The target was an SMI1 / KNR4 family protein from Bacteroidota.

Target sequence: MKYIVNKIVILLNNNHGVDSKDITVIEERLNAAFPQDYITLLQWSNGGEGYVGQNYISLWKFEDLPALNKEYQIQKYLSEKFLGIGTDGGGICYGFCLDKNYSIFKCSLGDLDINEVVIIAKSTKDFFKKAMMEKL

Starting nanobody, numbered sequentially: QLQLVETGGGLVKPGGSLRLSCVVSGFILSDYEMAWVRQAPGKELEWVSVIDQKDGNLYYADSVKGRFTISTDNAKNTLYLQMSSLKPEDTAVYYCARGAKFVFLILDYWGQGTQVTVSS

Computed backbone of the complex, before any changes:
């Protein structure tokens, strides 16, 4: 197998993958049903960070999702329909729109405003493919 | 026996057009994400375009948007890259590659490549 050189392969190998039973526990805590493409990614690497194309992406460890969402007050300002899963390594949050089939949003962590939320991808898979080829 | 064979490369002047073809065998083209990647002299591999027929999604690098079109003909087991408004910086070996089914960010099978040279 020949890899194209990209940052996502490095990201997938940064951490030990998540066991499926642990995913179920967090799904229950978050009242979420994670899509298979995100579960597959977690099972290869539980979070991690690096460049994907020209974009820096930092995905949180799955077990940290409840605490980080609470700490940043994401549900307070954006509603229970949004779940943060990572950042651009800086002030932009990436996350799921739970009510839009787990499409990916971005929003500033320094100014969480539902009117400033932008949907940037229709899935985790779509998000990484866009990140490989264009500026998010 | 899996095989991907690229054709259609060549020498072309700036502003010109080429169509690359990739004939596949040993798998059903529409079941897989398919990609064009390229490597310019002295440069790292670069993703050019991806087609995901299952989801109906097309992806293009910013450097080729509006100039390149990826497409398939499933009856002929063939992937295409229509290139227009070619620039010297498009000079590269272009590879056809198949996306791995279980890891959506990995290309598991590659063709031999076809040279595209854009020069005055």
């Amino acid at each position: 197998m020949k890899y194209i050189v990209n940052k996502i392969v490095i990201l997938l190998n940064n951490n030990h993958g998540v066991d499926s039973k642990d995913i179920t526990v967090i799904e229950e805590r978050l009242n979420a049903a994670f899509p298979q493409d995100y579960i597959t990614l977690l099972q290869w690497s539980n979070g991690g960070e690096g460049y994907v194309g020209q974009n820096y992406i930092s995905l949180w460890k799955f077990e940290d999702l409840p605490a980080l969402n609470k700490e940043y007050q994401i549900q307070k300002y954006l509603s229970e329909k949004f779940l943060g899963i990572g950042t651009d390594g800086g002030g932009i949050c990436y996350g799921f729109c739970l009510d839009k089939n787990y499409s990916i949003f971005k929003c500033s962590l320094g100014d969480l405003d539902i009117n400033e939320v932008v949907i940037i991808a229709k899935s985790t898979k779509d998000f990484f493919k866009k990140a490989m080829m264009e500026k998010l | 026996q899996l095989q991907l064979v690229e054709t259609g490369g060549g020498l072309v002047k700036p502003g010109g057009s080429l169509r690359l073809s990739c004939v596949v065998s040993g798998f059903i083209l529409s079941d897989y994400e398919m990609a064009w990647v390229r490597q310019a002299p002295g440069k790292e591999l670069e993703w050019v375009s991806v087609i995901d027929q299952k989801d109906g999604n097309l992806y293009y690098a910013d450097s080729v948007k509006g100039r390149f079109t990826i497409s398939t003909d499933n009856a002929k087991n063939t992937l295409y890259l229509q290139m227009s408004s070619l620039k010297p910086e498009d000079t590269a070996v272009y590879y056809c590659a198949r996306g791995a089914k279980f890891v959506f960010l990995i290309l598991d099978y590659w063709g031999q490549g076809t040279q595209v040279t854009v020069s005055s």

All structures and binding outcomes described here were predicted by computer, and none was measured.

## Mutant 1

The binder received arginine in place of Glu33 (CDR1) and glutamate in place of Asp52 (CDR2). Both original residues formed salt bridges with target Lys125, and Glu33 also paired with Lys129. In silico, the mutant greatly underperformed the starting design, which remained the incumbent. No reliable pose emerged. Arginine probably repelled the lysines, although the two mutations were not separated.

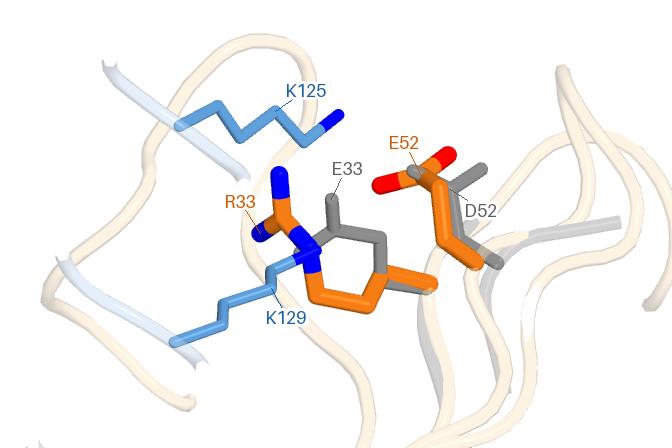
Arginine for Glu33 and glutamate for Asp52, overlaid on the incumbent's pose, with old side chains gray, new ones orange and target Lys125 and Lys129 blue. Throughout, dashed lines are the polar contacts of just the one model drawn; the text counts only contacts that most of the models share.

## Mutant 2

Glutamine in place of Glu33 accompanied methionine in place of Leu107, a CDR3 residue that grazed target Tyr3. This pair also underperformed severely in silico and could not be placed confidently. Glutamine resembles glutamate but lacks its charge, so lost salt bridges were a plausible cause, though methionine may have contributed.

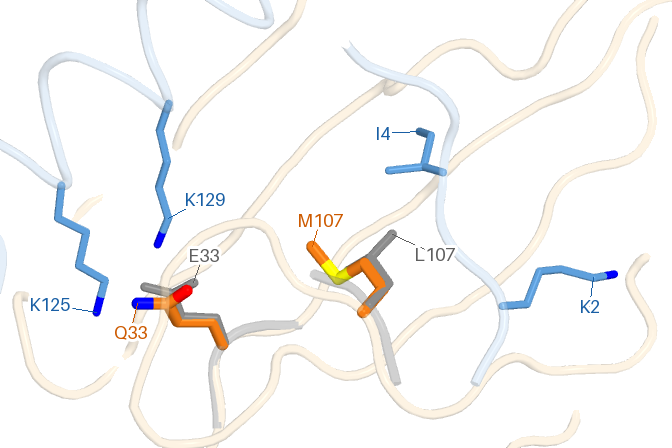
Glutamine for Glu33 and methionine for Leu107, overlaid on the incumbent's pose beside target Lys2, Ile4, Lys125 and Lys129.

## Mutant 3

CDR3 received tyrosine in place of Phe102, which lightly touched target Thr40. The mutant roughly matched the incumbent in silico and was not retained. Tyrosine kept the same marginal contact, suggesting that its hydroxyl added little. Elsewhere, binder Leu105 gained packing against target Met132.

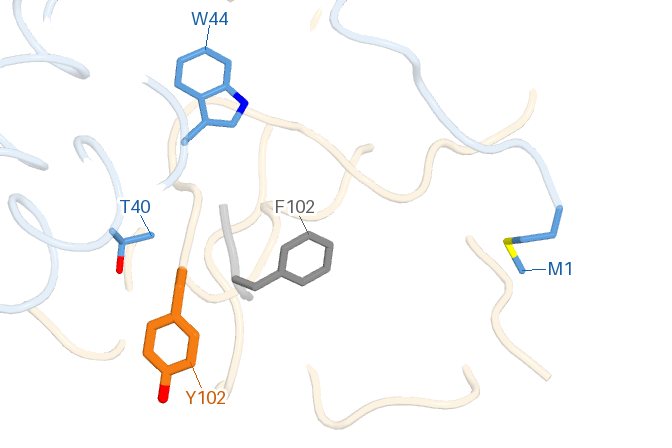
Tyrosine for Phe102, with target Met1, Thr40 and Trp44.

## Mutant 4

Glutamine in place of Glu33 returned, now with tryptophan in place of Tyr59. This CDR2 tyrosine hydrogen-bonded to target Asp126 and lay against Lys129, Lys130 and Met133. The combination underperformed by a wide margin in silico, yielding no dependable pose. The missing charge, the bulkier ring or both could have been responsible.

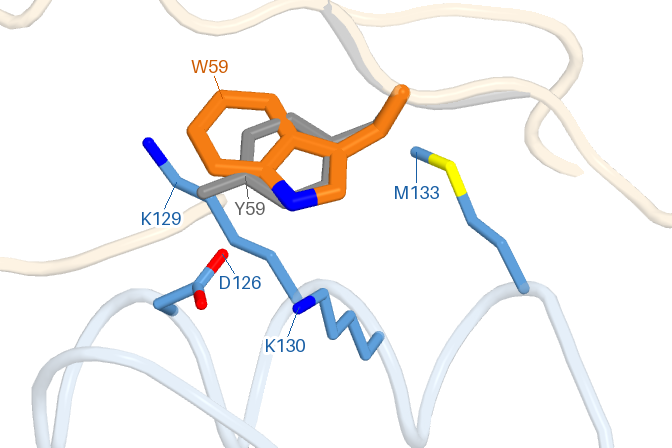
Tryptophan for Tyr59, overlaid on the incumbent's pose beside target Asp126, Lys129, Lys130 and Met133.

## Mutant 5

CDR2 received aspartate in place of Asn57, which hydrogen-bonded to target Lys122. The mutant outperformed the incumbent in silico and replaced it. A salt bridge to Lys122 succeeded the hydrogen bond, apparently outweighing repulsion from nearby target Asp126.

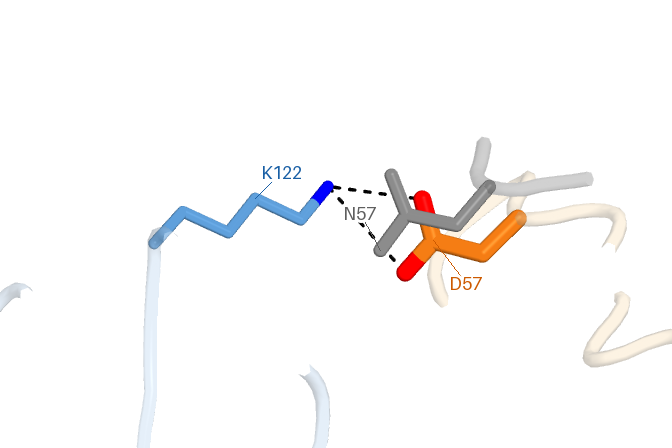
Aspartate for Asn57, with target Lys122.

## Mutant 6

CDR3 took glutamate in place of both Gly99, which had no stable target contact, and Asp108, which grazed target Val5. Outperforming the incumbent in silico, this pair was carried forward. Glu99 formed a salt bridge with target Lys129, while Glu108 rested against target Tyr3. The added reach at either position could have helped.

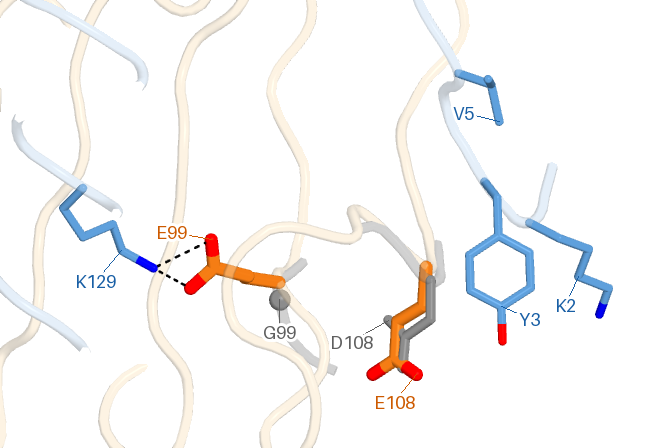
Glutamates for Gly99 and Asp108, with target Lys2, Tyr3, Val5 and Lys129.

## Mutant 7

CDR2 received tyrosine in place of Asp55 and glutamate in place of Asp57. The aspartates had paired with target Lys125 and Lys122, respectively. In silico, the mutant underperformed. Tyr55 found no lasting contact, whereas Glu57 kept its salt bridge but lay near the like charge of target Asp126. Losing one negative charge or repositioning the other may have been costly.

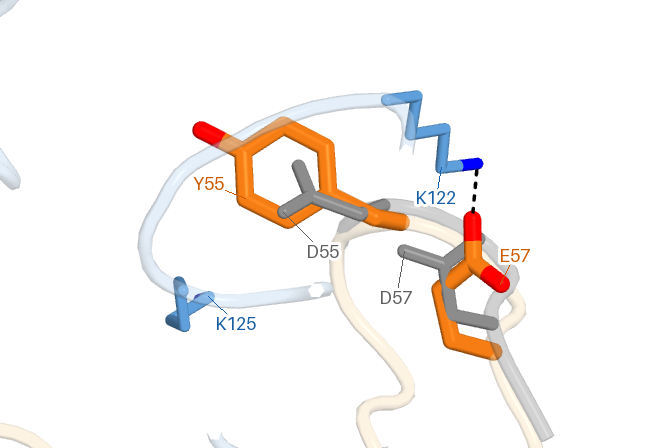
Tyrosine for Asp55 and glutamate for Asp57, with target Lys122 and Lys125.

## Mutant 8

Lysine in place of Glu108 reversed the charge of a residue resting against target Tyr3. The reversal underperformed in silico. Lysine made no persistent contact, perhaps because the target's amino-terminal segment, which includes Lys2, disfavored another positive charge.

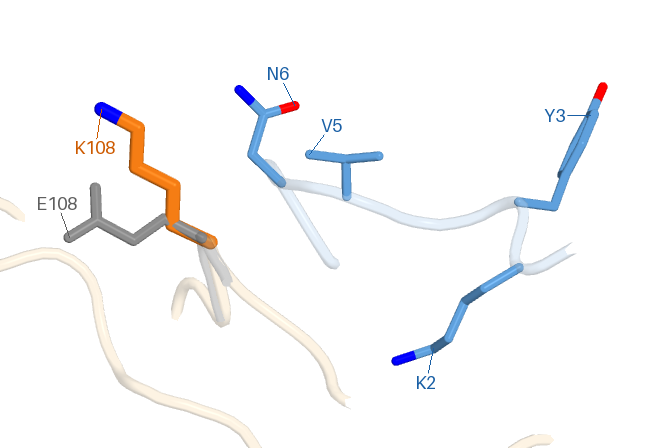
Lysine for Glu108, with target Lys2, Tyr3, Val5 and Asn6.

## Mutant 9

This mutant carried tyrosine in place of Glu33, the partner of target Lys125 and Lys129, and valine in place of Leu107, which contacted target Ile4. It underperformed the incumbent in silico. Tyrosine lay against both lysines without pairing with their charges, and binder Asp52 and Asp55 lost their bridges to target Lys125. Valine only brushed target Val5. Disruption of the charge network was a likely contributor.

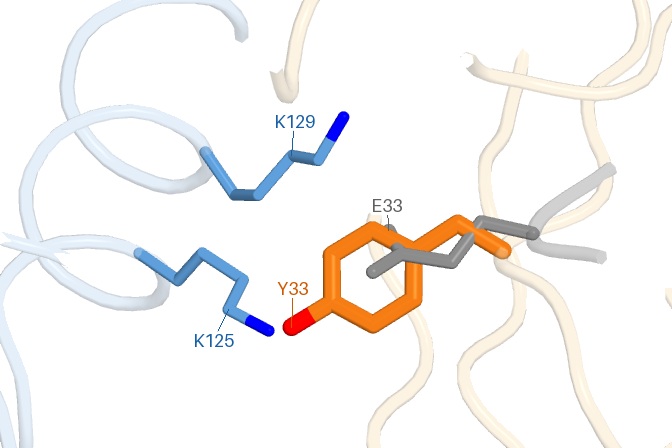
Tyrosine for Glu33, with target Lys125 and Lys129.

## Mutant 10

CDR3 received leucine in place of Val103, which sat against target Trp44. This single mutation outperformed the incumbent in silico and was kept. Leucine retained that contact and also reached target Leu41, so the longer side chain probably covered this hydrophobic helical surface more fully.

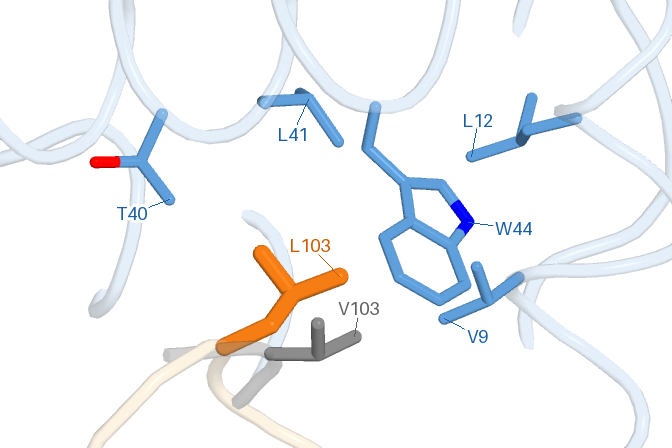
Leucine for Val103, with target Thr40, Leu41 and Trp44.

## Mutant 11

Next came tyrosine in place of Leu107, whose backbone now hydrogen-bonded to that of target Ile4. The mutant underperformed in silico. The pose shifted, with Tyr107 and the backbone of binder Phe104 hydrogen-bonding to target Lys129. Binder Glu99 lost its salt bridge, and Leu105 lost contact with target Lys129 and Met132. The larger side chain apparently disturbed more than it added.

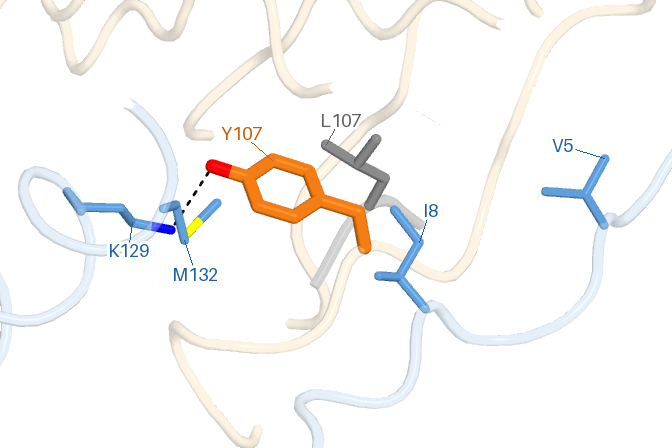
Tyrosine for Leu107, with target Val5, Ile8, Lys129 and Met132.

## Mutant 12

CDR3 took aspartate in place of Phe104, which lay against target Lys125 and Phe128, and valine in place of Tyr109, which contacted target Met1 and hydrogen-bonded to Tyr3. In silico, the pair underperformed drastically. Both new residues made only glancing contacts. Binder Phe102 met target Lys125, but Leu105 parted from target Phe128 and Met132. Removing two aromatic rings probably undermined the loop's hydrophobic packing.

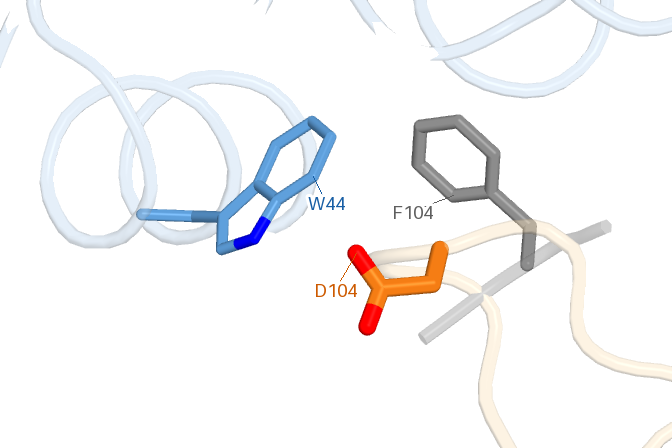
Aspartate for Phe104 near target Trp44, with the incumbent overlaid on the new pose.

## Mutant 13

Proline in place of Phe104 accompanied isoleucine in place of Leu105. Both original residues touched target Phe128, and the leucine also reached Ile8, Lys129 and Met132. The mutant heavily underperformed in silico. Proline retained only target Lys125, and isoleucine only Phe128 and Met132, while binder Asp62 lost a hydrogen bond to target Lys135. Both replacements were nonpolar, suggesting that shape or backbone geometry also mattered.

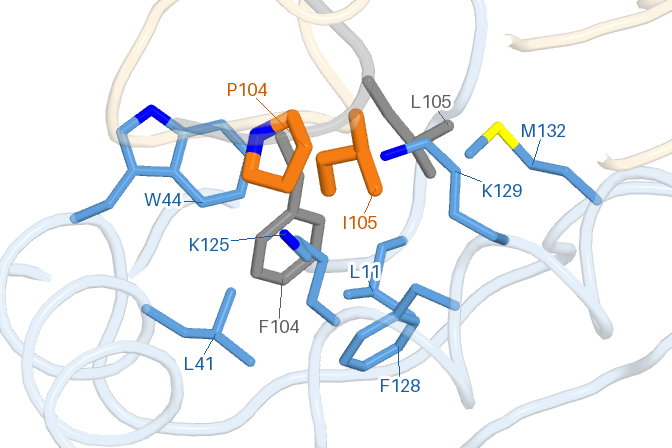
Proline for Phe104 and isoleucine for Leu105, with target Lys125, Phe128, Lys129 and Met132.

## Mutant 14

CDR2 received isoleucine in place of Val50 and aspartate in place of Tyr59. Both original residues contacted target Met133, and the tyrosine also hydrogen-bonded to Asp126. The mutant underperformed greatly in silico, with no trustworthy pose to explain why. Aspartate may have sacrificed ring packing and repelled target Asp126, but crowding by isoleucine was also possible.

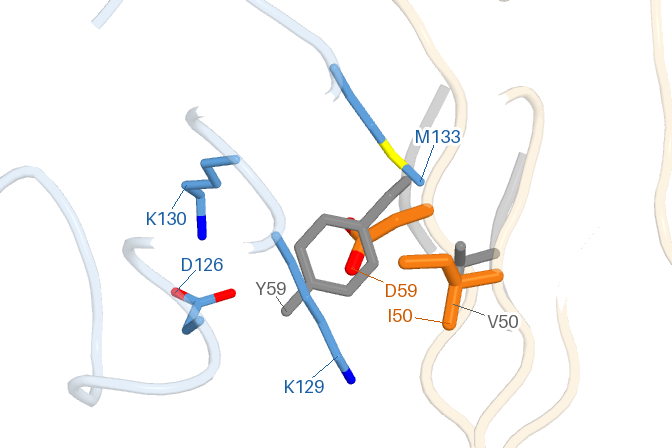
Isoleucine for Val50 and aspartate for Tyr59, overlaid on the incumbent's pose beside target Asp126, Lys129, Lys130 and Met133.

## Mutant 15

The binder took glutamate in place of both Asp55, which paired with target Lys125, and Phe102, which skimmed target Thr40 and Trp44. In silico, the mutant outperformed the incumbent and succeeded it. Glu55 lost the salt bridge, merely brushing target Lys122 and Lys125, while Glu102 grazed target Thr40. These contacts did not explain the gain.

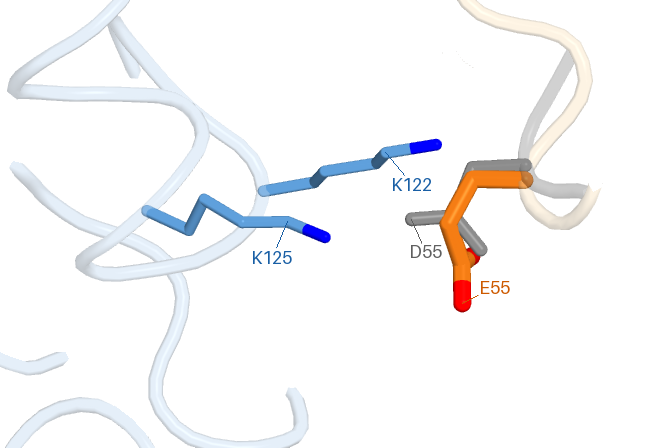
Glutamate for Asp55, with target Lys122 and Lys125.

## Mutant 16

CDR3 received leucine in place of Glu108, whose backbone now hydrogen-bonded to that of target Lys2. The mutant underperformed sharply in silico. Leucine settled against target Ile4, the backbone bond disappeared, and binder Ile106 lost contact with target Trp44. As with lysine here, removing the acid may have altered how the loop lay along the target.

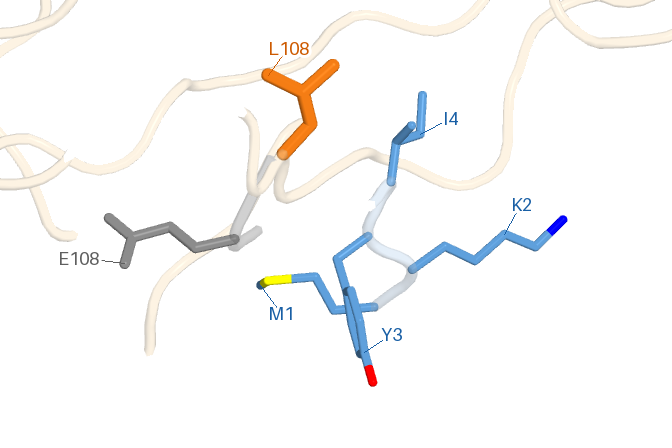
Leucine for Glu108, with target Met1, Lys2, Tyr3 and Ile4.

## What the predictions favored

Mutant 15 was the best design overall and far outperformed the start in silico. It carried Glu55, Asp57, Glu99, Glu102, Leu103 and Glu108.

Final sequence: QLQLVETGGGLVKPGGSLRLSCVVSGFILSDYEMAWVRQAPGKELEWVSVIDQKEGDLYYADSVKGRFTISTDNAKNTLYLQMSSLKPEDTAVYYCAREAKELFLILEYWGQGTQVTVSS

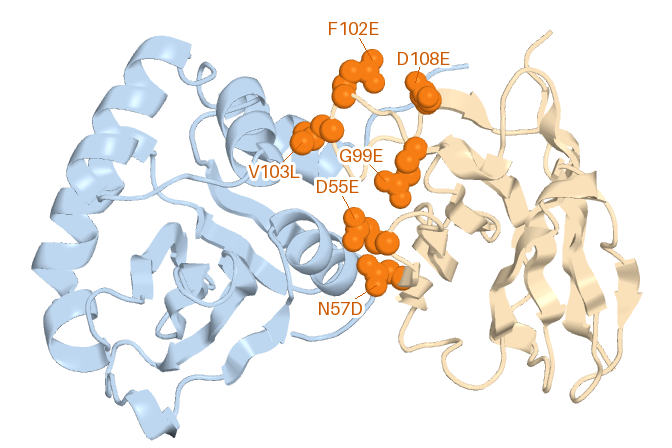
The final complex, with the target pale blue, the binder pale orange and side chains differing from the start as orange spheres.

The predictions favored acidic binder residues facing the target's lysines: Glu33 and Asp52 at Lys125, Glu33 and Glu99 at Lys129, and Asp57 at Lys122. They also favored large, well-fitted hydrophobic side chains in CDR3, where Leu103, Phe104 and Leu105 covered target Ile8, Leu41, Trp44, Phe128 and Met132. Of the gains, only those from Asp57 and Leu103 were isolated by single mutations.

Binder Tyr59 supplied aromatic packing and a hydrogen bond, joining Trp47 and Val50 around target Met133. Binder Leu107, Glu108 and Tyr109 paired backbone to backbone with the target's first three residues, with glutamate preferred over lysine or leucine at 108.

The predictions also disfavored tyrosine at binder position 107. On the less direct evidence of double mutants, they argued against removing the charge at 33, replacing Tyr59, or shrinking and reshaping the Phe104–Leu105 pair.